The target is a bacterial OmpR/PhoB-type domain-containing protein.

Target sequence: MGFVGADATLPLELTGPHRGLRIDQAARRVFIGGHELIPPLSVAQYRLLELLLDHEGEVVSRDAIVEAVWPEEAAMGVSEQAIDALVRRLRERISAVDPDHRYIVTVRGHGFRLENR

Starting antibody Fv, numbered sequentially along VH and along VL: VH: QVQLVQSGAEVKETGESLNISCKVSGNSSTSGPISWVRQMPGNGLEWMGRIYLRTGITNYRPSFQGHVTISADKSTSTAYLQWRSLKASDTAMYYCARLPRGIIIGSGGNSGSTIWGQGTMVTVSS VL: EIVMTQSPLTLPVTPGAPASISCRSSQSLLLRFGKSSLDWYLQKPGQSPQLLIYLVSNRASGVPDRFSGSGSGTDFTLKISRVEAEDVGVYYCMQSLRRPDFGQGTRLEIK

Computed backbone of the complex, before any changes:
Amino acid sequence: MGFVGADATLPLELTGPHRGLRIDQAARRVFIGGHELIPPLSVAQYRLLELLLDHEGEVVSRDAIVEAVWPEEAAMGVSEQAIDALVRRLRERISAVDPDHRYIVTVRGHGFRLENR
Amino acid sequence: QVQLVQSGAEVKETGESLNISCKVSGNSSTSGPISWVRQMPGNGLEWMGRIYLRTGITNYRPSFQGHVTISADKSTSTAYLQWRSLKASDTAMYYCARLPRGIIIGSGGNSGSTIWGQGTMVTVSS
Amino acid sequence: EIVMTQSPLTLPVTPGAPASISCRSSQSLLLRFGKSSLDWYLQKPGQSPQLLIYLVSNRASGVPDRFSGSGSGTDFTLKISRVEAEDVGVYYCMQSLRRPDFGQGTRLEIK
Repeated sequence: MGFVGADATLPLELTGPHRGLRIDQAARRVFIGGHELIPPLSVAQYRLLELLLDHEGEVVSRDAIVEAVWPEEAAMGVSEQAIDALVRRLRERISAVDPDHRYIVTVRGHGFRLENR
Repeated sequence: QVQLVQSGAEVKETGESLNISCKVSGNSSTSGPISWVRQMPGNGLEWMGRIYLRTGITNYRPSFQGHVTISADKSTSTAYLQWRSLKASDTAMYYCARLPRGIIIGSGGNSGSTIWGQGTMVTVSS
Repeated sequence: EIVMTQSPLTLPVTPGAPASISCRSSQSLLLRFGKSSLDWYLQKPGQSPQLLIYLVSNRASGVPDRFSGSGSGTDFTLKISRVEAEDVGVYYCMQSLRRPDFGQGTRLEIK
């Protein structure tokens, strides 16, 4: 468990009204249940998370992920494997803090959806 | 149910500034962007740009970049369309809307994730 | 920017007759999951636009089944099986792949 981002000494924060995933956009800081995710997400991971939060409850397609994360000139060359790897890395960062909830749900054949606590 | 409520009609002169608004009201968690759409008299619809209320991220159609400013106040769930110096060619109906994006698939809103404001008529005389 | 070209621009129709509106895009609208990012709107006189069809062929809530959409890639069609007086207005196709682009509009008129 390479988890270094959140202070796990306060488990009650995972059970209260602030138990879900949140962003402080001014500071580019990410919290799960009051625990800050440290070290910060990569730029790509952060952009993916922002996209998912901006469309919470909706299915974000792979096309949407490419648009949000990669520059337009690189978009045609982005493989399915690169997209899937990015999603996997973000999932790993989140699950290291809150392993009991699946925040990013795969919708087979369509994309991904954020299901926040 | 979510509504987009726009500010009232404006009659202005060339060179004046203008700020029109679009307020999200109702019981919505504010997902997805607010777009601005222009319709000049007797003409079709033109997408101008959009803003995500939560992040402030904007995208503009290049022909409108630099001519208008799209902004938002997320504390009031309001998007704005602003001109520093109006031209007579800015005379048009302006709509705000939540438009579906083909790359986002969801059950937002009632009828396929699209909601339109009532429109703001802007008349600019020289 | 994707150029969206509609035809015809004006469509006079006898009540009860079928109608067909074409929309062509300058680039493919095909998405990685196999659908095309093309929607149809109707703007009735004096009203805001309203969604008729999304993702080529899905009717929005409350849209009568006499409206249907078809096509893929760059060529799309909206059909009305029997035109009624309430169908008068301007029909727009819109691509929503990245930044939206509307077609020029097709004015449907009763003759």

All structures here are modelled, and every effect on binding is a prediction drawn from them rather than a measurement.

Problem: VH I104 rests against target H55, E58 and V60, and VL R98 forms a salt bridge with target E67. Do VH I104H and VL R98E together weaken binding?

Solution: Yes, the prediction is a large loss, so the starting design stays. No reliable pose emerges. Placing a glutamate near E67 and making position 104 polar could each be costly.

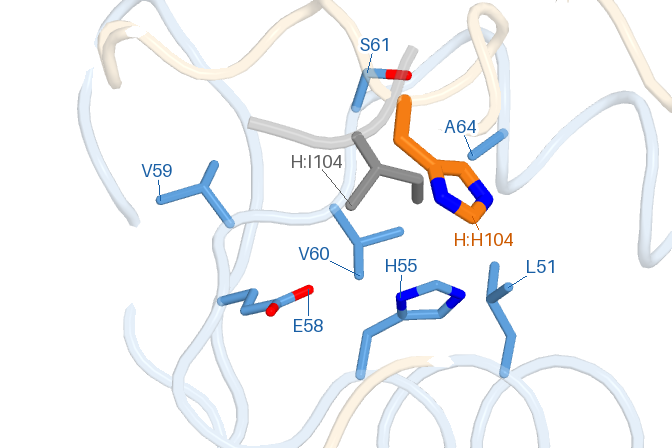
VH I104H near target H55, E58 and V60, with the old side chain gray, the new one orange and target residues blue. Each close-up shows one of several predicted models, with close polar atoms joined by dashes; the text goes by what most predictions agree on, which may be fewer bonds.

Problem: VH I57 grazes target E50, while VL R98 pairs with target E67. Would VH I57P with VL R98K hurt binding?

Solution: Yes, it is predicted to hurt, and both are dropped. VH P57 lies against target Q25, and VL K98 touches E67 without the salt bridge. VH Y52 also loses its hydrogen bond to target H55, so proline may be disturbing CDR-H2.

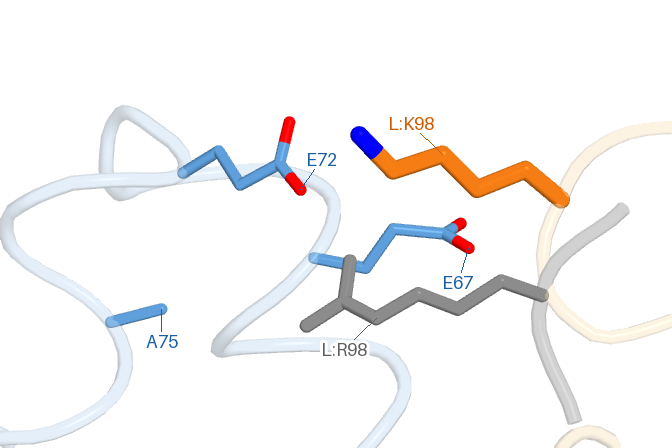
VL R98K beside target E67, E72 and A75.

Problem: VH P33 just brushes target H55. VL R32 touches target R62, forms salt bridges with D63 and E80, and hydrogen-bonds to the V78 backbone. Is VH P33G with VL R32G positive, negative or null for affinity?

Solution: Strongly negative, most likely, and neither is kept. The model finds no dependable pose. Glycine removes a well-connected arginine side chain and may loosen both loops.

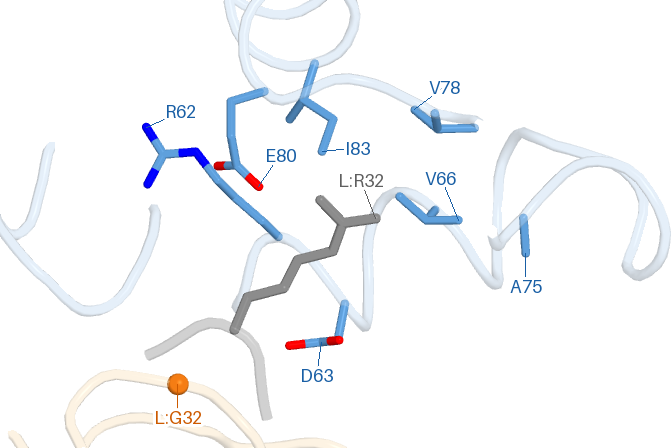
VL R32G, laid onto the earlier design's pose, near target R62, D63, V78 and E80.

Problem: VH S113, in CDR-H3, makes no lasting contact with the target. How is binding affected by VH S113G?

Solution: It isn't, really, according to the prediction, and serine stays. Glycine makes no lasting contact either, which probably explains the indifference.

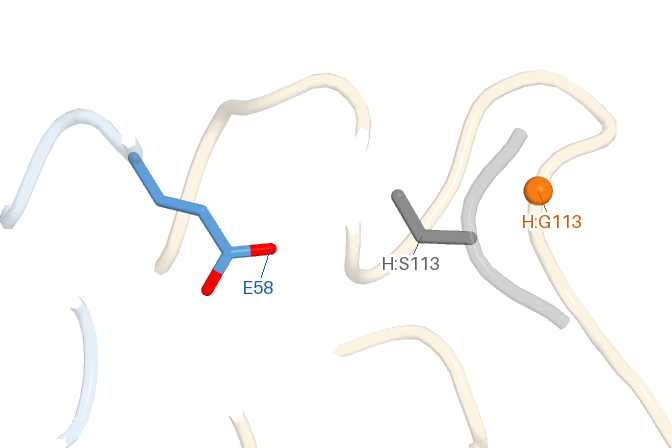
VH S113G shown with target E58.

Problem: VH I57 only skims target E50, and VL L97 has no steady partner. In what direction, if any, would VH I57H with VL L97R move binding?

Solution: Sharply upward in the model, making this the best design so far. VH H57 packs against target E50 and D54 and hydrogen-bonds to D54, while VL R97 forms a salt bridge with target D63. Both replace an underused hydrophobic side chain with a partner for acidic helix residues. That likely explains the gain, though their shares are unknown.

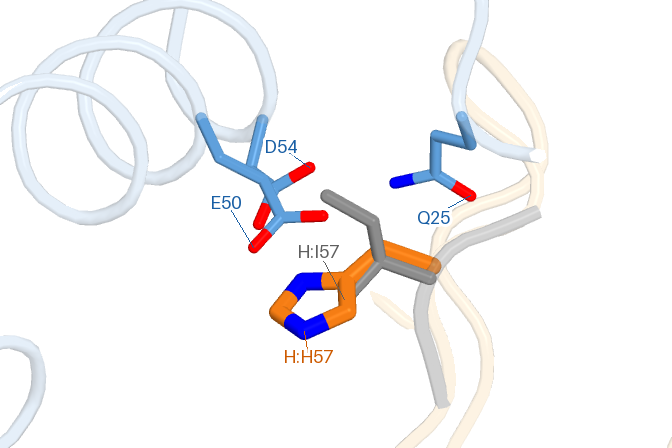
VH I57H near target Q25, E50 and D54, with the old binder laid onto the new pose.

Problem: VH G106, in CDR-H3, lightly touches target E58. Does VH G106H weaken binding?

Solution: Yes, it is expected to, so glycine stays. The histidine gains a hydrogen bond to E58, and the contacts do not explain the decline.

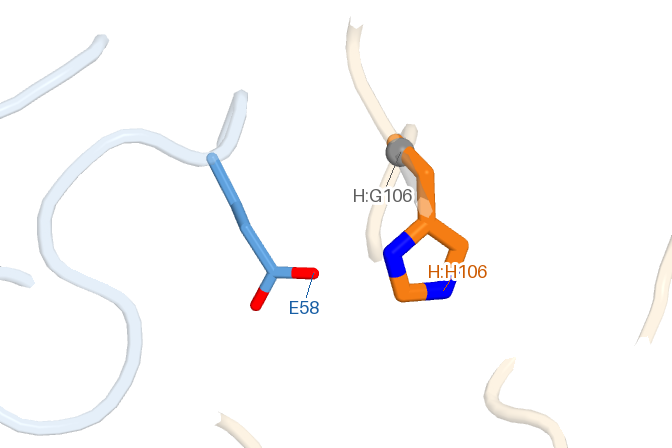
VH G106H beside target E58.

Problem: VH H57 hydrogen-bonds to target D54, and VH I104 sits against target H55, E58 and V60. Would VH H57I with VH I104V hurt the antibody's hold?

Solution: Yes, badly, the model predicts, and both are discarded. VH I57 touches only target E50, VH V104 retains only target H55, and neighboring VH I105 loses its packing against target V59. The missing hydrogen bond and valine's shorter reach may both matter.

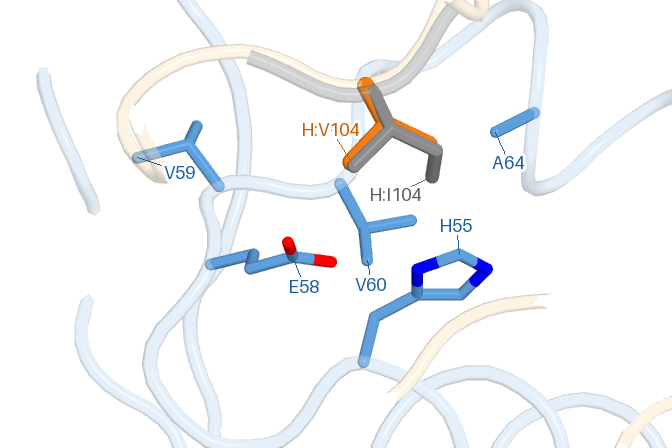
VH I104V near target H55, E58, V59 and V60.

Problem: VH R54 leans on target E56, and VH H57 engages target E50 and D54. Would you rate VH R54W with VH H57V as positive, negative or null?

Solution: Very negative, most likely, so neither is carried forward. VH W54 packs against target I23 and L53 and makes a backbone hydrogen bond to Q25, but VH V57 hardly reaches E50 or D54. Both this variant and the previous one give up the histidine, which suggests that its bond to D54 matters.

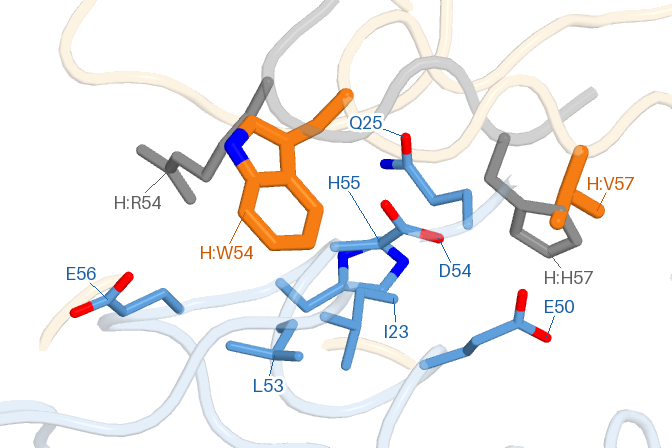
VH R54W and H57V near target I23, Q25, E50, L53 and D54.

Problem: VH R50 barely reaches target E67, while VH Y52 covers target D54 and H55 and hydrogen-bonds to H55. How is binding affected by VH R50V with VH Y52H?

Solution: Hardly at all in the prediction, and the best design so far stands. VH V50 makes no steady contact, and VH H52 keeps only the packing against D54. VH P33 now rests on target H55, perhaps offsetting the loss.

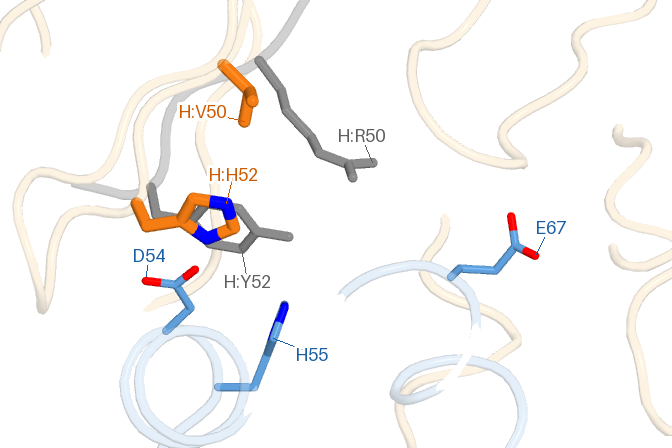
VH Y52H and R50V with target D54, H55 and E67.

Problem: VH I103 hydrogen-bonds through its backbone to target S61 and packs against target D63 and A64. Which way, if any, would VH I103Y move binding?

Solution: Neither way; predicted binding stays put, and the mutation is not adopted here. The tyrosine packs against target H55 and A64 and preserves the bonds to S61. Because these use the binder's backbone, the position can probably tolerate a larger side chain.

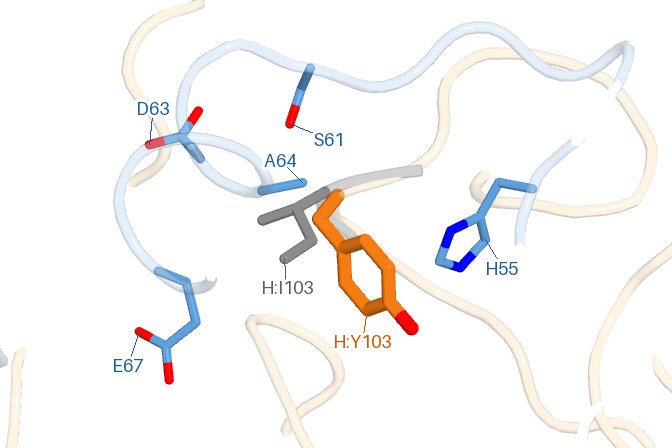
VH I103Y near target H55, S61, D63 and A64.

Problem: VH I104 contacts target H55, E58 and V60, and VH S107 grazes target E58. Do VH I104F and VH S107K together weaken binding?

Solution: Yes, greatly, by prediction, and both are set aside. VH F104 only brushes target V59, V60 and S61, and VH K107 finds no steady partner. The backbone pairings of VH I103 with target S61 and VH I105 with target V59 disappear. The bulky ring may push CDR-H3 away, although the lysine could contribute.

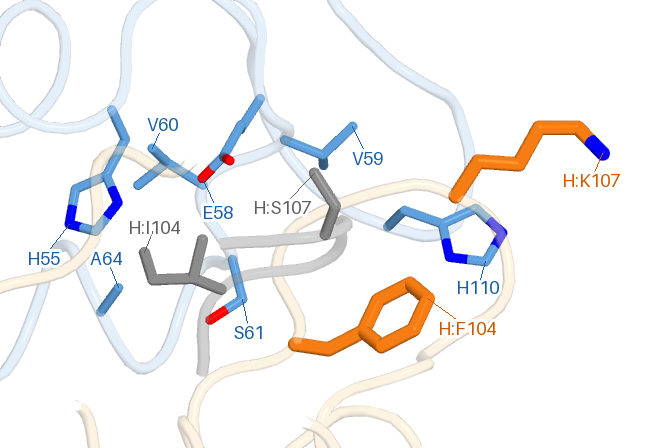
VH I104F and S107K near target E58, V59, V60 and S61.

Problem: VH R54 rests on target E56, and VL R98 lies against target E67 and E72. Would VH R54L with VL R98I hurt binding?

Solution: No, likely no real effect, and both arginines stay. VH L54 skims target L53 and E56, and VL I98 packs against target A64 and E67. VL R97 picks up a salt bridge to E67, so it may make a charge at 98 dispensable.

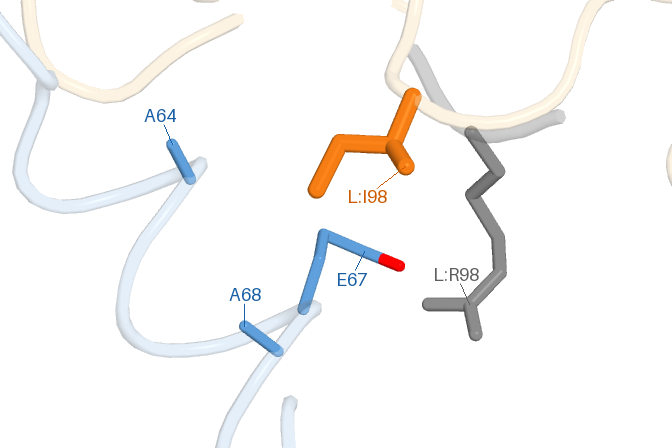
VL R98I near target A64 and E67, with the old binder laid onto the new pose.

Problem: VL R32 packs against target R62 and D63, hydrogen-bonds to D63 and the V78 backbone, and forms a salt bridge with E80. Is VL R32K positive, negative or null for affinity?

Solution: Positive, most likely, and this becomes the best design so far. Lysine gives up the E80 bridge but keeps those hydrogen bonds, packs against target M76 and bonds to its backbone. VL F33 also gains a backbone hydrogen bond to target D63. The smaller charged tip may fit this target loop better and let CDR-L1 settle.

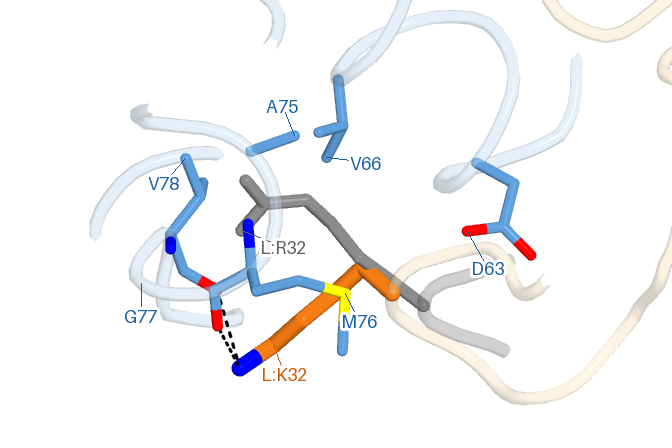
VL R32K near target D63, M76 and V78, with the old binder laid onto the new pose.

Problem: VH I103 bonds to target S61 and touches target A64, while VH G106 just grazes target V59. How is binding affected by VH I103Y with VH G106M?

Solution: Positively, in the model, and both are kept. VH Y103 packs against target D63, A64 and E67. VH M106 lies against target V59, S61 and H110 and takes over the V59 backbone pairing from VH I105, while VH I104 now pairs with the S61 backbone. Methionine's flexible, nonpolar chain may suit this patch better than histidine did. Tyrosine alone changed little, but that was before VL R32K, so the credit remains uncertain.

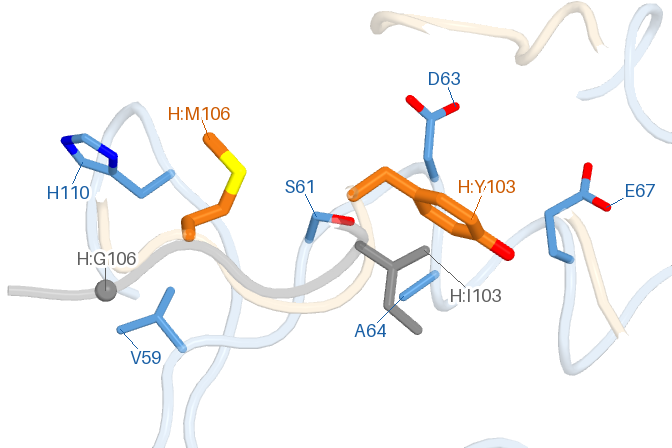
VH I103Y and G106M near target V59, S61, D63, A64, E67 and H110.

The best design overall carries VH I57H, I103Y and G106M with VL R32K and L97R, and is predicted to bind far better than the start.

Final sequence: VH: QVQLVQSGAEVKETGESLNISCKVSGNSSTSGPISWVRQMPGNGLEWMGRIYLRTGHTNYRPSFQGHVTISADKSTSTAYLQWRSLKASDTAMYYCARLPRGYIIMSGGNSGSTIWGQGTMVTVSS VL: EIVMTQSPLTLPVTPGAPASISCRSSQSLLLKFGKSSLDWYLQKPGQSPQLLIYLVSNRASGVPDRFSGSGSGTDFTLKISRVEAEDVGVYYCMQSRRRPDFGQGTRLEIK

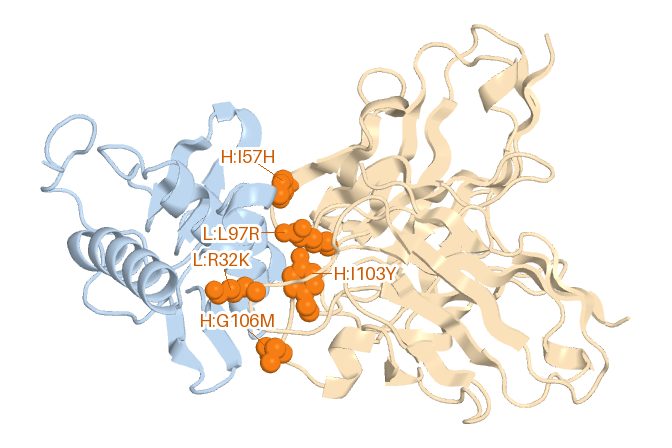
The final complex, with the target pale blue, the binder pale orange and side chains that differ from the start as orange spheres.

The predictions favor a CDR-H3 that pairs its backbone with target V59 and S61, with isoleucine at VH 104 and, together, tyrosine at VH 103 and methionine at VH 106. Along the acidic helices, they favor histidine at VH 57 to hydrogen-bond with target D54, and arginine at VL 97, which finally reaches target E67 and E72. At VL 32 they prefer lysine, bonding to the backbone of target M76 and V78.

They argue against histidine at VH 106. Other mutations to avoid, though seen only in pairs, are histidine, valine or phenylalanine at VH 104, nonpolar residues at VH 57, glycine at VL 32 and VH 33, and glutamate at VL 98, next to the target's own E67.